Changing an antibody Fv against an FHA domain-containing protein

The binder covers a patch of short strands and neighbouring loops on an FHA domain-containing protein from Comamonadaceae. The strands present an arginine, acidic side chains and some exposed hydrophobic residues, while the loops add glycines and more acidic groups. The structures and binding effects described here are computational predictions, not experimental findings.

Target sequence: MDYEKTMLFKPGMALPKIANSRPAPLTPAAPLQADVKVLSGAAAGRQVSLVKVVTTIGKPGVAVASITKRHHGFVLAHVEGDEKPVLNGESITDVPVTLKDGDRIEVVGTTMLFIQR

Starting Fv: VH: DVQLQESGPSLVKPSQTLSLTCSVTGDSIRSRKWSWIRKFPGNRLEYMGYVYSAENPFYNPSLKSRISITRDTSKNQYYLDLNSVTTEDTATYYCANENGQYWGQGTLVTVSA VL: DIVLTQSPATLSVTPGNSVSLSCRASQSIYNQLHWYQQKSHESPRLLIKYADRLHSGIPSRFSGSGSGTDFTLSINSVETEDFGMYFCQQLLSRPYTFGGGTKLEIK

Here is the predicted structure of the unmutated complex.
């Protein structure tokens, strides 16, 4: 609690709103857009838009990862298998990781590039 | 702490096979892509290829008919074989992981009659 | 193969001054570029990952920028230990080719 911070309206703030986590309904939010571009293997060159809330990547029964669309960005997580996804050359843990534009992802030997606009 | 060390002959005659070993400590060779890279006189670097447990090895097309990269997980080593060498294969040979985080010290191999 | 062109080939600098080294790719490689330093009789040392990510243990006077085809390695206030060769490497498409290098030398 900022004890000095009371009910002040500051010039330059967005139209009257209270929410730190509530964007003003007067300003439509731009949708998050991202793609995955396959860099290796027989599917090299293919580009897939991440339009679903959850996109799965890999081979069921071998190794599977997920990319989950959240309101702040996209999150990579291990789902199934002995081999975890590799992010920028290092295996991730069981803790999900927020992706950044240009991140390099490898699942079951297939290398992909995460592109976020 | 990951360390890589090249070993093998420093002199090879033309038309023979150049064979090098990379010994890896501090990490399993199953966990990464492991590369061979060489540096020619005059400071030109060439990416030769890699081996990886989840896929077939990759070989630079410029070397495809002459190069083989193999591994032995029980010894935590991987290998370079370069066939039919000429004096143009004289270079310092490095082993490295794919993302260039770890490199061996390099070994100079001279191809001379 | 993707060709990386580094310029200048040689760069002379007085310690304490800042420099920038260029790497230009023959096609877009997004951010898939690493920078290395190599001193005489040593192995390459990774400086910058993925265009602009400083590698662990590398002094903060090193930085990288660029994306697509044009990339820059910057050294703020060059120190005597910084002299040597600098190489860029692309990791978008195999073979993962290197640039021809820039020699950084004392003026």
């Amino acid at each position: 609690m900022d004890y000095e911070k009371t009910m002040l309206f500051k010039p330059g703030m967005a139209l009257p709103k209270i929410a730190n986590s509530r964007p003003a309904p007067l300003t439509p939010a731009a949708p998050l857009q991202a793609d995955v571009k396959v860099l290796s293997g027989a599917a090299a060159g293919r580009q897939v838009s991440l339009v679903k809330v959850v996109t799965t990547i890999g081979k069921p029964g071998v190794a599977v990862a997920s990319i989950t669309k959240r309101h702040h960005g996209f999150v990579l997580a291990h789902v199934e298998g002995d081999e975890k996804p590799v992010l920028n050359g290092e295996s991730i843990t069981d803790v999900p990781v927020t992706l950044k534009d240009g991140d390099r992802i490898e699942v079951v030997g297939t290398t992909m590039l995460f592109i976020q606009r | 702490d990951v360390q890589l060390q090249e070993s093998g002959p420093s002199l090879v005659k033309p038309s023979q096979t150049l064979s090098l070993t990379c010994s890896v400590t501090g990490d399993s060779i199953r966990s990464r892509k492991w590369s061979w890279i060489r540096k020619f006189p005059g400071n030109r670097l060439e990416y030769m290829g890699y081996v990886y447990s989840a896929e077939n090895p990759f070989y630079n097309p410029s070397l495809k008919s002459r190069i083989s990269i193999t591994r032995d997980t029980s010894k935590n080593q991987y290998y370079l074989d370069l066939n039919s060498v000429t004096t143009e294969d004289t270079a310092t040979y490095y082993c490295a992981n794919e993302n260039g985080q770890y490199w061996g010290q390099g070994t100079l191999v001279t191809v001379s009659a | 193969d993707i060709v990386l062109t580094q310029s200048p080939a040689t760069l002379s600098v007085t310690p304490g001054n800042s420099v920038s080294l260029s790497c230009r790719a023959s096609q877009s490689i997004y951010n898939q570029l690493h920078w290395y330093q190599q001193k005489s009789h040593e192995s390459p040392r990774l400086l910058i990952k993925y265009a602009d990510r400083l590698h662990s243990g590398i002094p903060s006077r090193f930085s990288g920028s660029g994306s697509g085809t044009d990339f820059t390695l910057s050294i703020n206030s060059v120190e005597t230990e910084d002299f040597g060769m600098y190489f860029c490497q692309q990791l978008l498409s195999r073979p993962y080719t290197f640039g021809g290098g820039t020699k950084l030398e004392i003026k």

Binder residues carry H: for the heavy chain or L: for the light chain, and residues without a prefix belong to the target. Numbering runs sequentially along each chain. Each trial is made on, and compared with, the best design so far, called the current lead.

1. H:Tyr52Ser + L:Asn31Leu alters both chains. H:Tyr52 in CDR-H2 hydrogen-bonds to Glu106, and L:Asn31 in CDR-L1 to the Gly102 backbone. Predicted binding is greatly reduced, and the variant cannot be placed reliably on the target. Serine probably lacks the reach of tyrosine, and a leucine side chain cannot hydrogen-bond, but either change could be responsible.

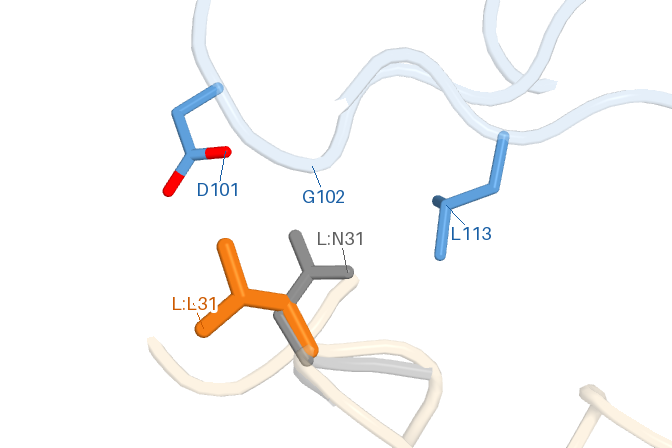
L:Asn31Leu laid onto the earlier design's pose, with the old side chain gray, the new one orange and the target's Asp101, Gly102 and Leu113 blue. In every panel, a dashed line is a polar contact in that particular model; only those that persist from model to model count as bonds in the text.

2. L:Tyr96Arg replaces a CDR-L3 tyrosine that just grazes Arg104. The change is predicted to be severely damaging. No dependable binding arrangement emerges, plausibly because the new positive charge repels Arg104.

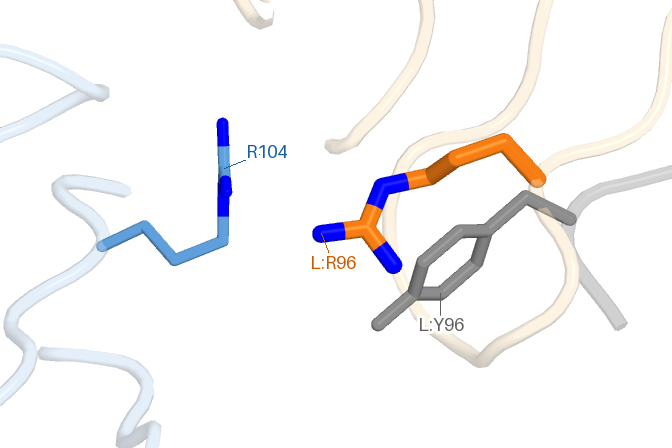
L:Tyr96Arg beside Arg104.

3. H:Arg32Asn changes a CDR-H1 residue that has no consistent contact with the target. The variant is far inferior by the score, and its position on the target becomes uncertain. The contacts do not explain this loss.

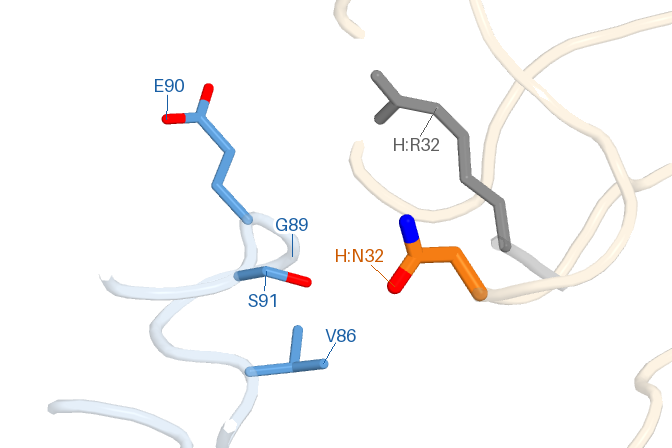
H:Arg32Asn with Val86, Gly89, Glu90 and Ser91.

4. L:Tyr50Leu replaces a CDR-L2 ring that rests against Asn88 and Arg104. Predicted binding is improved, and the variant becomes the current lead. Leucine keeps only the Asn88 contact. In the heavy chain, H:Arg32 now hydrogen-bonds to the Gly89 backbone, H:Asn99 meets Gly89, and H:Tyr52 switches its hydrogen bond from Glu106 to Glu83. The smaller side chain may let the whole Fv settle differently.

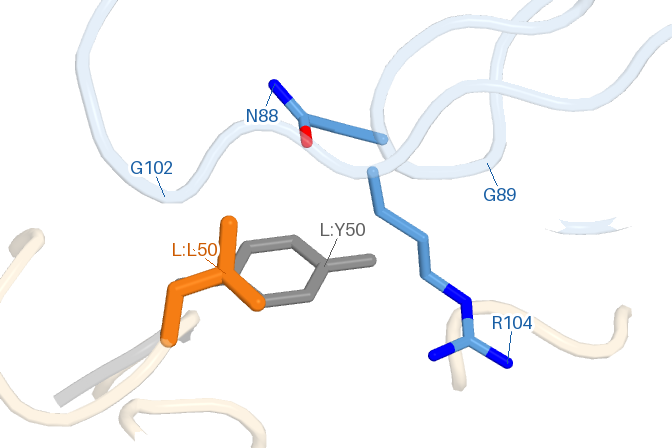
L:Tyr50Leu among Asn88, Gly89, Gly102 and Arg104.

5. L:Gln32Glu puts a charge on a CDR-L1 residue that hydrogen-bonds to both Arg104 and the Gly102 backbone. This is predicted to impair binding severely, leaving no trustworthy model of the complex. Glutamate might seem a natural partner for Arg104, but it lacks the amide NH2 with which glutamine can donate to a backbone carbonyl. That donor may be what Gly102 needs.

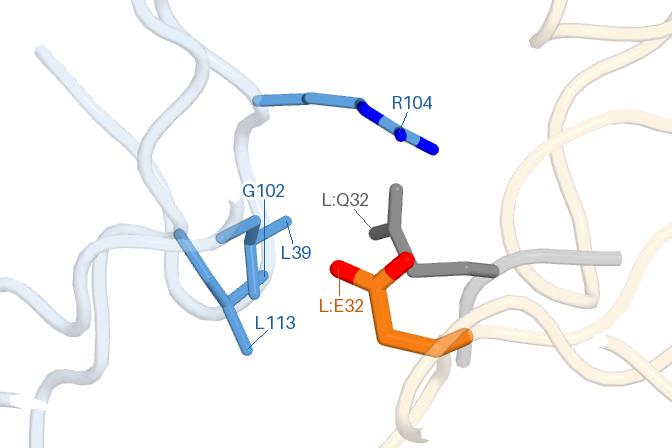
L:Gln32Glu with Leu39, Gly102, Arg104 and Leu113.

6. L:Gln32Arg gives the opposite charge to the same bridge between Gly102 and Arg104. Predicted binding is again sharply reduced, with no reliable placement. Arginine can donate hydrogen bonds, but it is probably too long here and would bring a like charge close to Arg104.

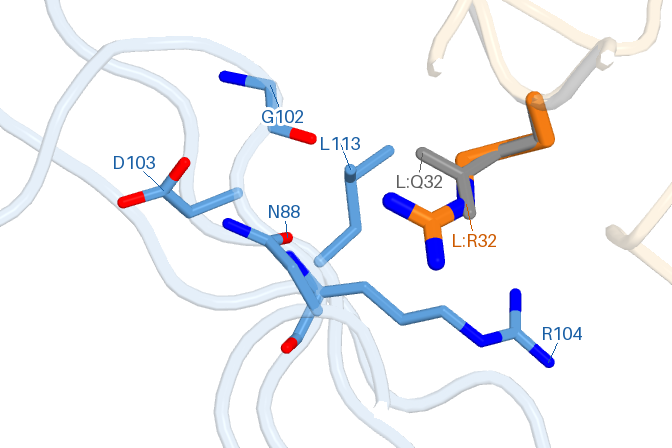
L:Gln32Arg laid onto the earlier design's pose, near Gly102, Asp103 and Arg104.

7. L:Tyr30Ser + L:Asn31Ser shortens adjacent CDR-L1 residues. In the current lead, L:Tyr30 hydrogen-bonds to Asp101 and lies against Leu113, while L:Asn31 bonds to the Gly102 backbone. The pair is predicted to be highly damaging, and the Fv finds no clear position. Serines probably cannot cover Leu113 or reach the same polar partners, although the share of each change is unknown.

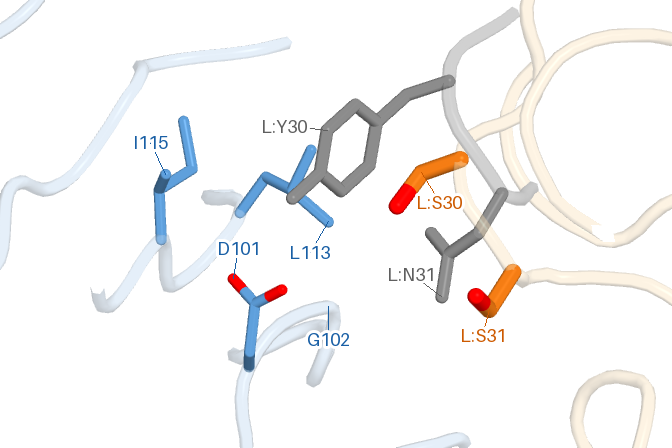
L:Tyr30Ser + L:Asn31Ser with Asp101, Gly102, Leu113 and Ile115.

8. L:Tyr30Arg changes only the tyrosine that touches Asp101 and Leu113. By the score, the variant is far inferior, and its contacts cannot be assigned with confidence. Arginine could in principle pair with Asp101, so the loss suggests that an aromatic ring over Leu113 matters more than a complementary charge.

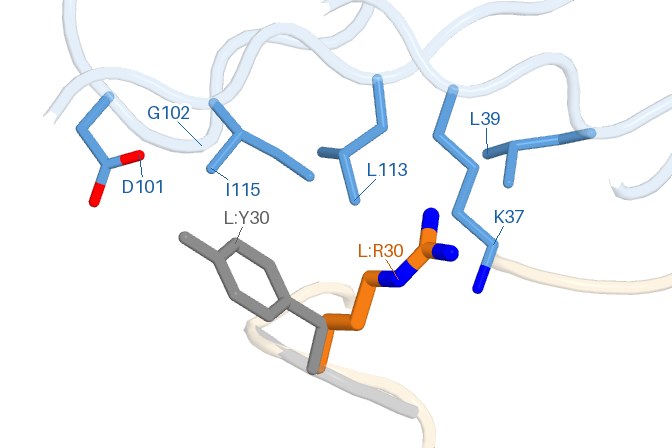
L:Tyr30Arg laid onto the earlier design's pose, near Lys37, Asp101, Leu113 and Ile115.

9. H:Ser31Trp + L:Gln32Thr enlarges a CDR-H1 residue with no regular target contact and shortens the glutamine that links Gly102 and Arg104. Predicted binding is greatly reduced, and no well-defined complex results. Threonine is probably too short to span both partners, which fits the other changes at L:Gln32, though the bulky tryptophan may contribute.

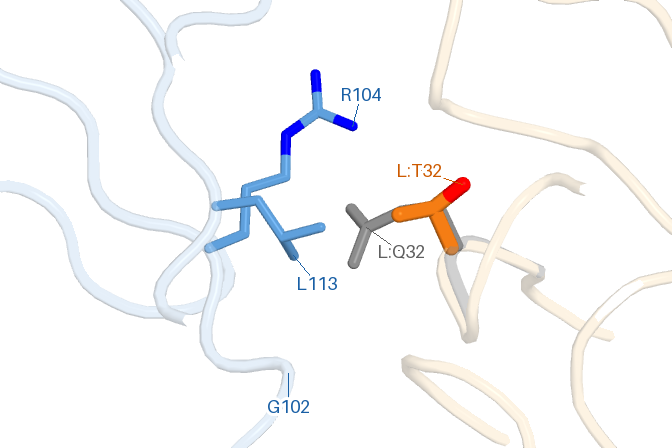
L:Gln32Thr with Gly102, Arg104 and Leu113.

10. H:Asn97Ser + L:Tyr30Phe changes a CDR-H3 residue that makes no lasting contact and removes the hydroxyl from the tyrosine at Asp101 and Leu113. The pair is predicted to impair binding. Phenylalanine stays on Leu113 and meets Lys37 but loses the Asp101 bond, while H:Ser97 remains out of contact. Heavy-chain contacts also rearrange: H:Ser31 gains a backbone bond to Ser91, and the bonds from H:Arg32 to Gly89 and H:Tyr52 to Glu83 disappear. Keeping the ring may explain why the loss is milder than in trials 7 and 8, but neither change is isolated.

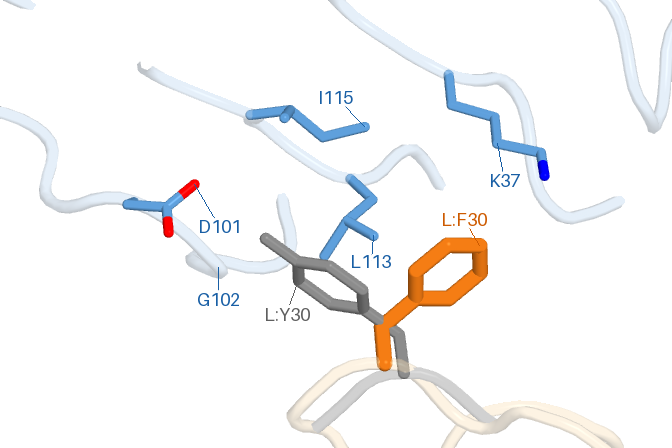
L:Tyr30Phe with Lys37, Asp101, Leu113 and Ile115.

11. H:Asn99Ser + H:Gln101Phe alters CDR-H3, where H:Asn99 sits against Gly89 and H:Gln101 only brushes Glu90. The combination is predicted to be advantageous, and both changes join the current lead. H:Ser99 forms a backbone-to-backbone hydrogen bond with Gly89 and also bonds to Glu90, while H:Phe101 leans on Glu90. A closer fit to this target loop is the likely benefit, and the credit belongs to the pair.

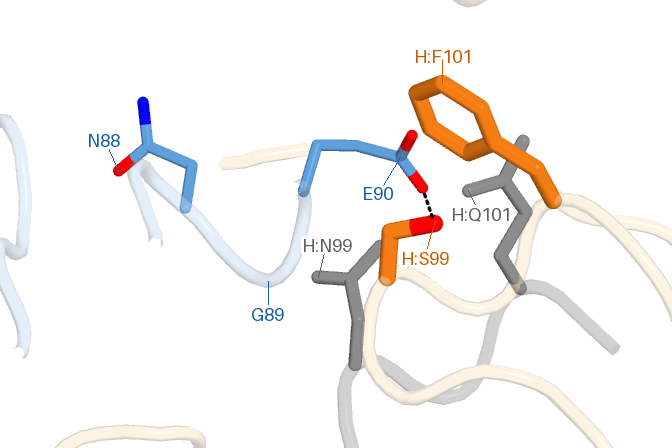
H:Asn99Ser + H:Gln101Phe beside Asn88, Gly89 and Glu90.

12. L:Leu50Thr puts a smaller, polar residue in place of the leucine against Asn88. Predicted binding is reduced. Threonine still touches Asn88, and L:Gln32 gains a hydrogen bond there, but L:Arg53 loses its bond to the Asp101 backbone. Together with trial 4, this suggests that a medium-sized hydrophobic side chain fills the space best.

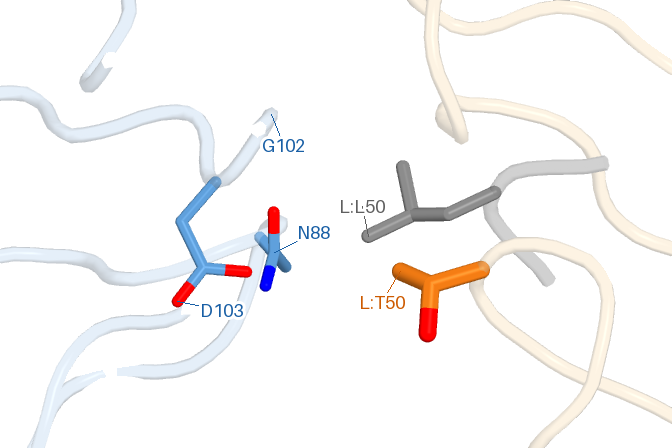
L:Leu50Thr with Asn88, Gly102 and Asp103.

13. L:Arg94Glu reverses the charge of a CDR-L3 residue that hydrogen-bonds to the Gly109 backbone. Predicted binding is greatly improved, and the change is carried forward. Glutamate gives up that bond and only skims Ser40, while H:Ser31 comes against Glu83 and H:Arg32 against Val86. Releasing the arginine may let the heavy chain seat better, but these modest contacts do not fully explain so large a gain.

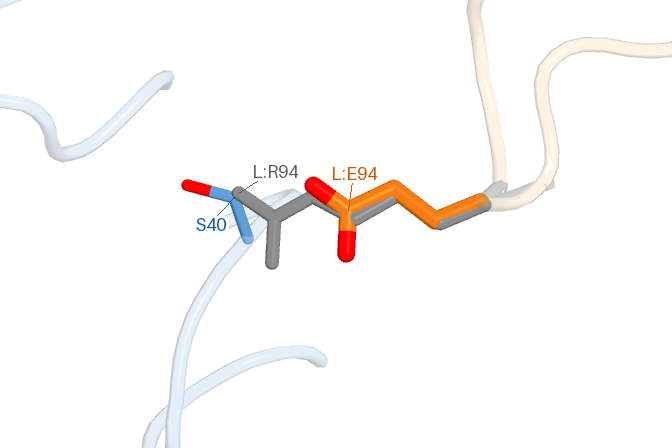
L:Arg94Glu near Ser40, with the old binder laid onto the new pose.

14. L:Arg53Thr + L:Tyr96Gln replaces two polar partners of the target. L:Arg53 in CDR-L2 forms a salt bridge with Asp103 and bonds to the Asp101 backbone, and L:Tyr96 now hydrogen-bonds to Arg104. Predicted binding is essentially unchanged, so the current lead stays. Threonine loses contact, glutamine scarcely reaches Arg104, and L:Tyr30 lets go of Asp101 and Gly102, while L:Glu94 settles against Ser40. The lost polar contacts may be worth little overall, as is common where water competes for them.

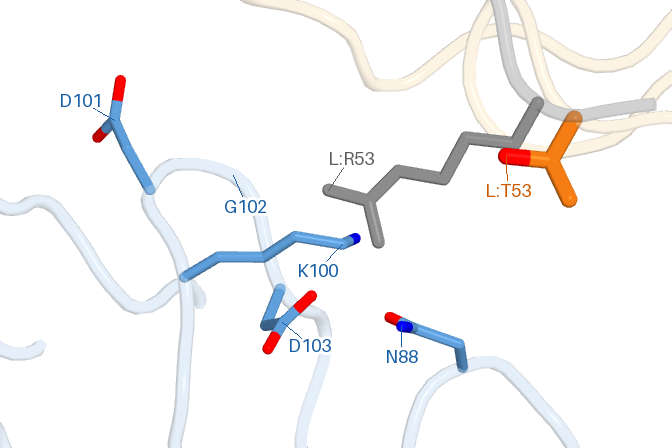
L:Arg53Thr with Lys100, Asp101 and Asp103.

15. L:Leu91Asp changes a CDR-L3 residue that lies against Arg104 and hydrogen-bonds to it through its own backbone. The change is predicted to be tolerated, with no clear gain, and is not kept. Aspartate preserves both contacts and adds a salt bridge to Arg104. The cost of stripping water from the carboxylate may cancel that attraction.

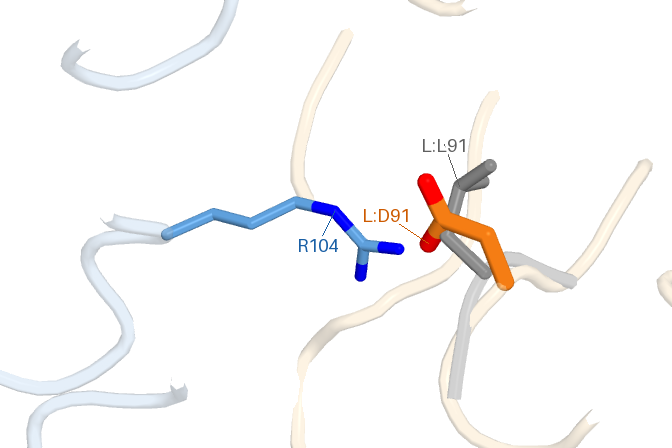
L:Leu91Asp beside Arg104.

16. H:Arg32His replaces the CDR-H1 arginine that now rests on Val86. The variant is about level by the score, and the current lead is retained. Histidine touches both Val86 and Glu83, so a full positive charge seems unnecessary. Side-chain bulk may matter more, given the loss with asparagine, although that trial used a different lead.

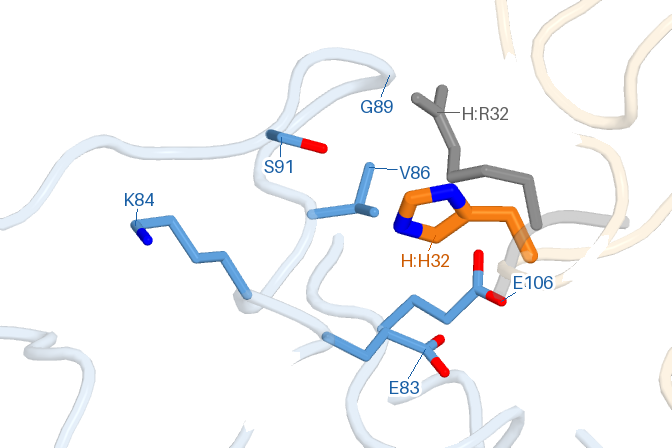
H:Arg32His with Glu83, Val86, Gly89 and Ser91.

17. H:Phe101Leu + L:Arg53His replaces the ring against Gly89 and Glu90 and the arginine that engages Asp101 and Asp103. Predicted binding is reduced. Neither new residue holds a contact, and L:Tyr30 again leaves Asp101 and Gly102, although L:Lys49 gains a bond to the Asn88 backbone. Since similar light-chain losses are tolerated in trial 14, the missing phenylalanine is the likelier cause, but it is not tested alone.

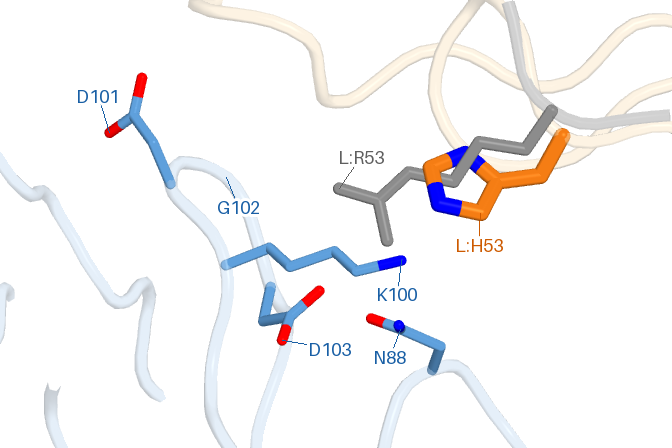
L:Arg53His with Asn88, Asp101 and Asp103.

18. H:Lys33Asn changes a CDR-H1 lysine that lies along Glu106 and hydrogen-bonds to Thr111 and the Gly109 backbone. This is predicted to impair binding severely. The new residue hydrogen-bonds to Glu106 and Gly109, and L:Glu94 meets Ser40, but the Thr111 bond is gone, as is the bond from L:Tyr96 to Arg104. Lysine's reach and its positive charge near Glu106 probably outweigh the new hydrogen bonds.

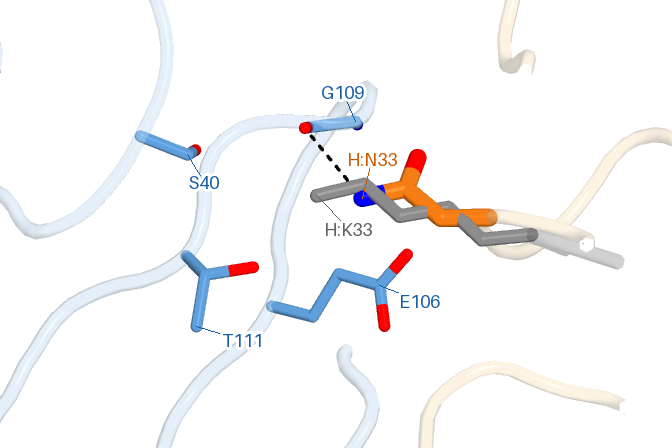
H:Lys33Asn with Ser40, Glu106, Gly109 and Thr111.

The best design overall is the lead from trial 13, carrying H:Asn99Ser + H:Gln101Phe + L:Tyr50Leu + L:Arg94Glu. Its predicted binding is greatly improved over the start, and its interface is modelled with confidence.

Final Fv: VH: DVQLQESGPSLVKPSQTLSLTCSVTGDSIRSRKWSWIRKFPGNRLEYMGYVYSAENPFYNPSLKSRISITRDTSKNQYYLDLNSVTTEDTATYYCANESGFYWGQGTLVTVSA VL: DIVLTQSPATLSVTPGNSVSLSCRASQSIYNQLHWYQQKSHESPRLLIKLADRLHSGIPSRFSGSGSGTDFTLSINSVETEDFGMYFCQQLLSEPYTFGGGTKLEIK

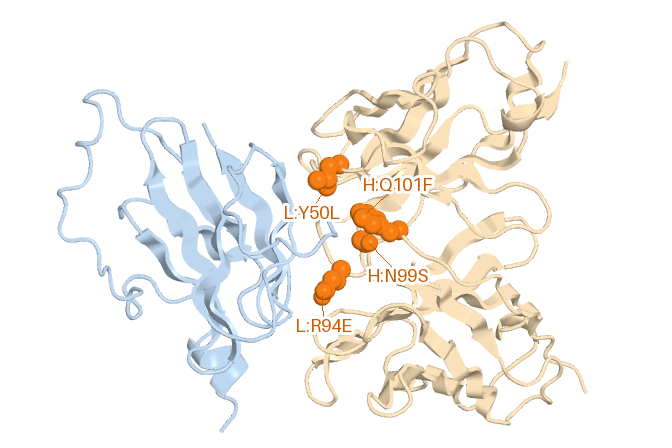
The whole final complex, with the target pale blue, the binder pale orange and the side chains that differ from the start as orange spheres.

The predictions favor a binder that holds the Gly102, Arg104 and Leu113 patch with CDR-L1. That means a neutral amide of glutamine's length at L:32 and an aromatic ring, preferably tyrosine, at L:30. They also favor a long, positive lysine at H:33, reaching past Glu106 to Gly109 and Thr111. The hydrogen-bonding L:Asn31 and H:Tyr52 appear worth keeping, although they are changed only in pairs.

Around this core, the preferred residues are a medium-sized hydrophobe at L:50 against Asn88, serine at H:99 together with phenylalanine at H:101 by Gly89 and Glu90, and glutamate rather than arginine at L:94. Salt bridges alone are a poor guide, since adding one at L:91, or losing one at L:53 in a paired change, leaves predicted binding about the same. The predictions argue against arginine near Arg104, either charge at L:32, shortening the CDR-L1 contact residues, and asparagine at H:32 or H:33.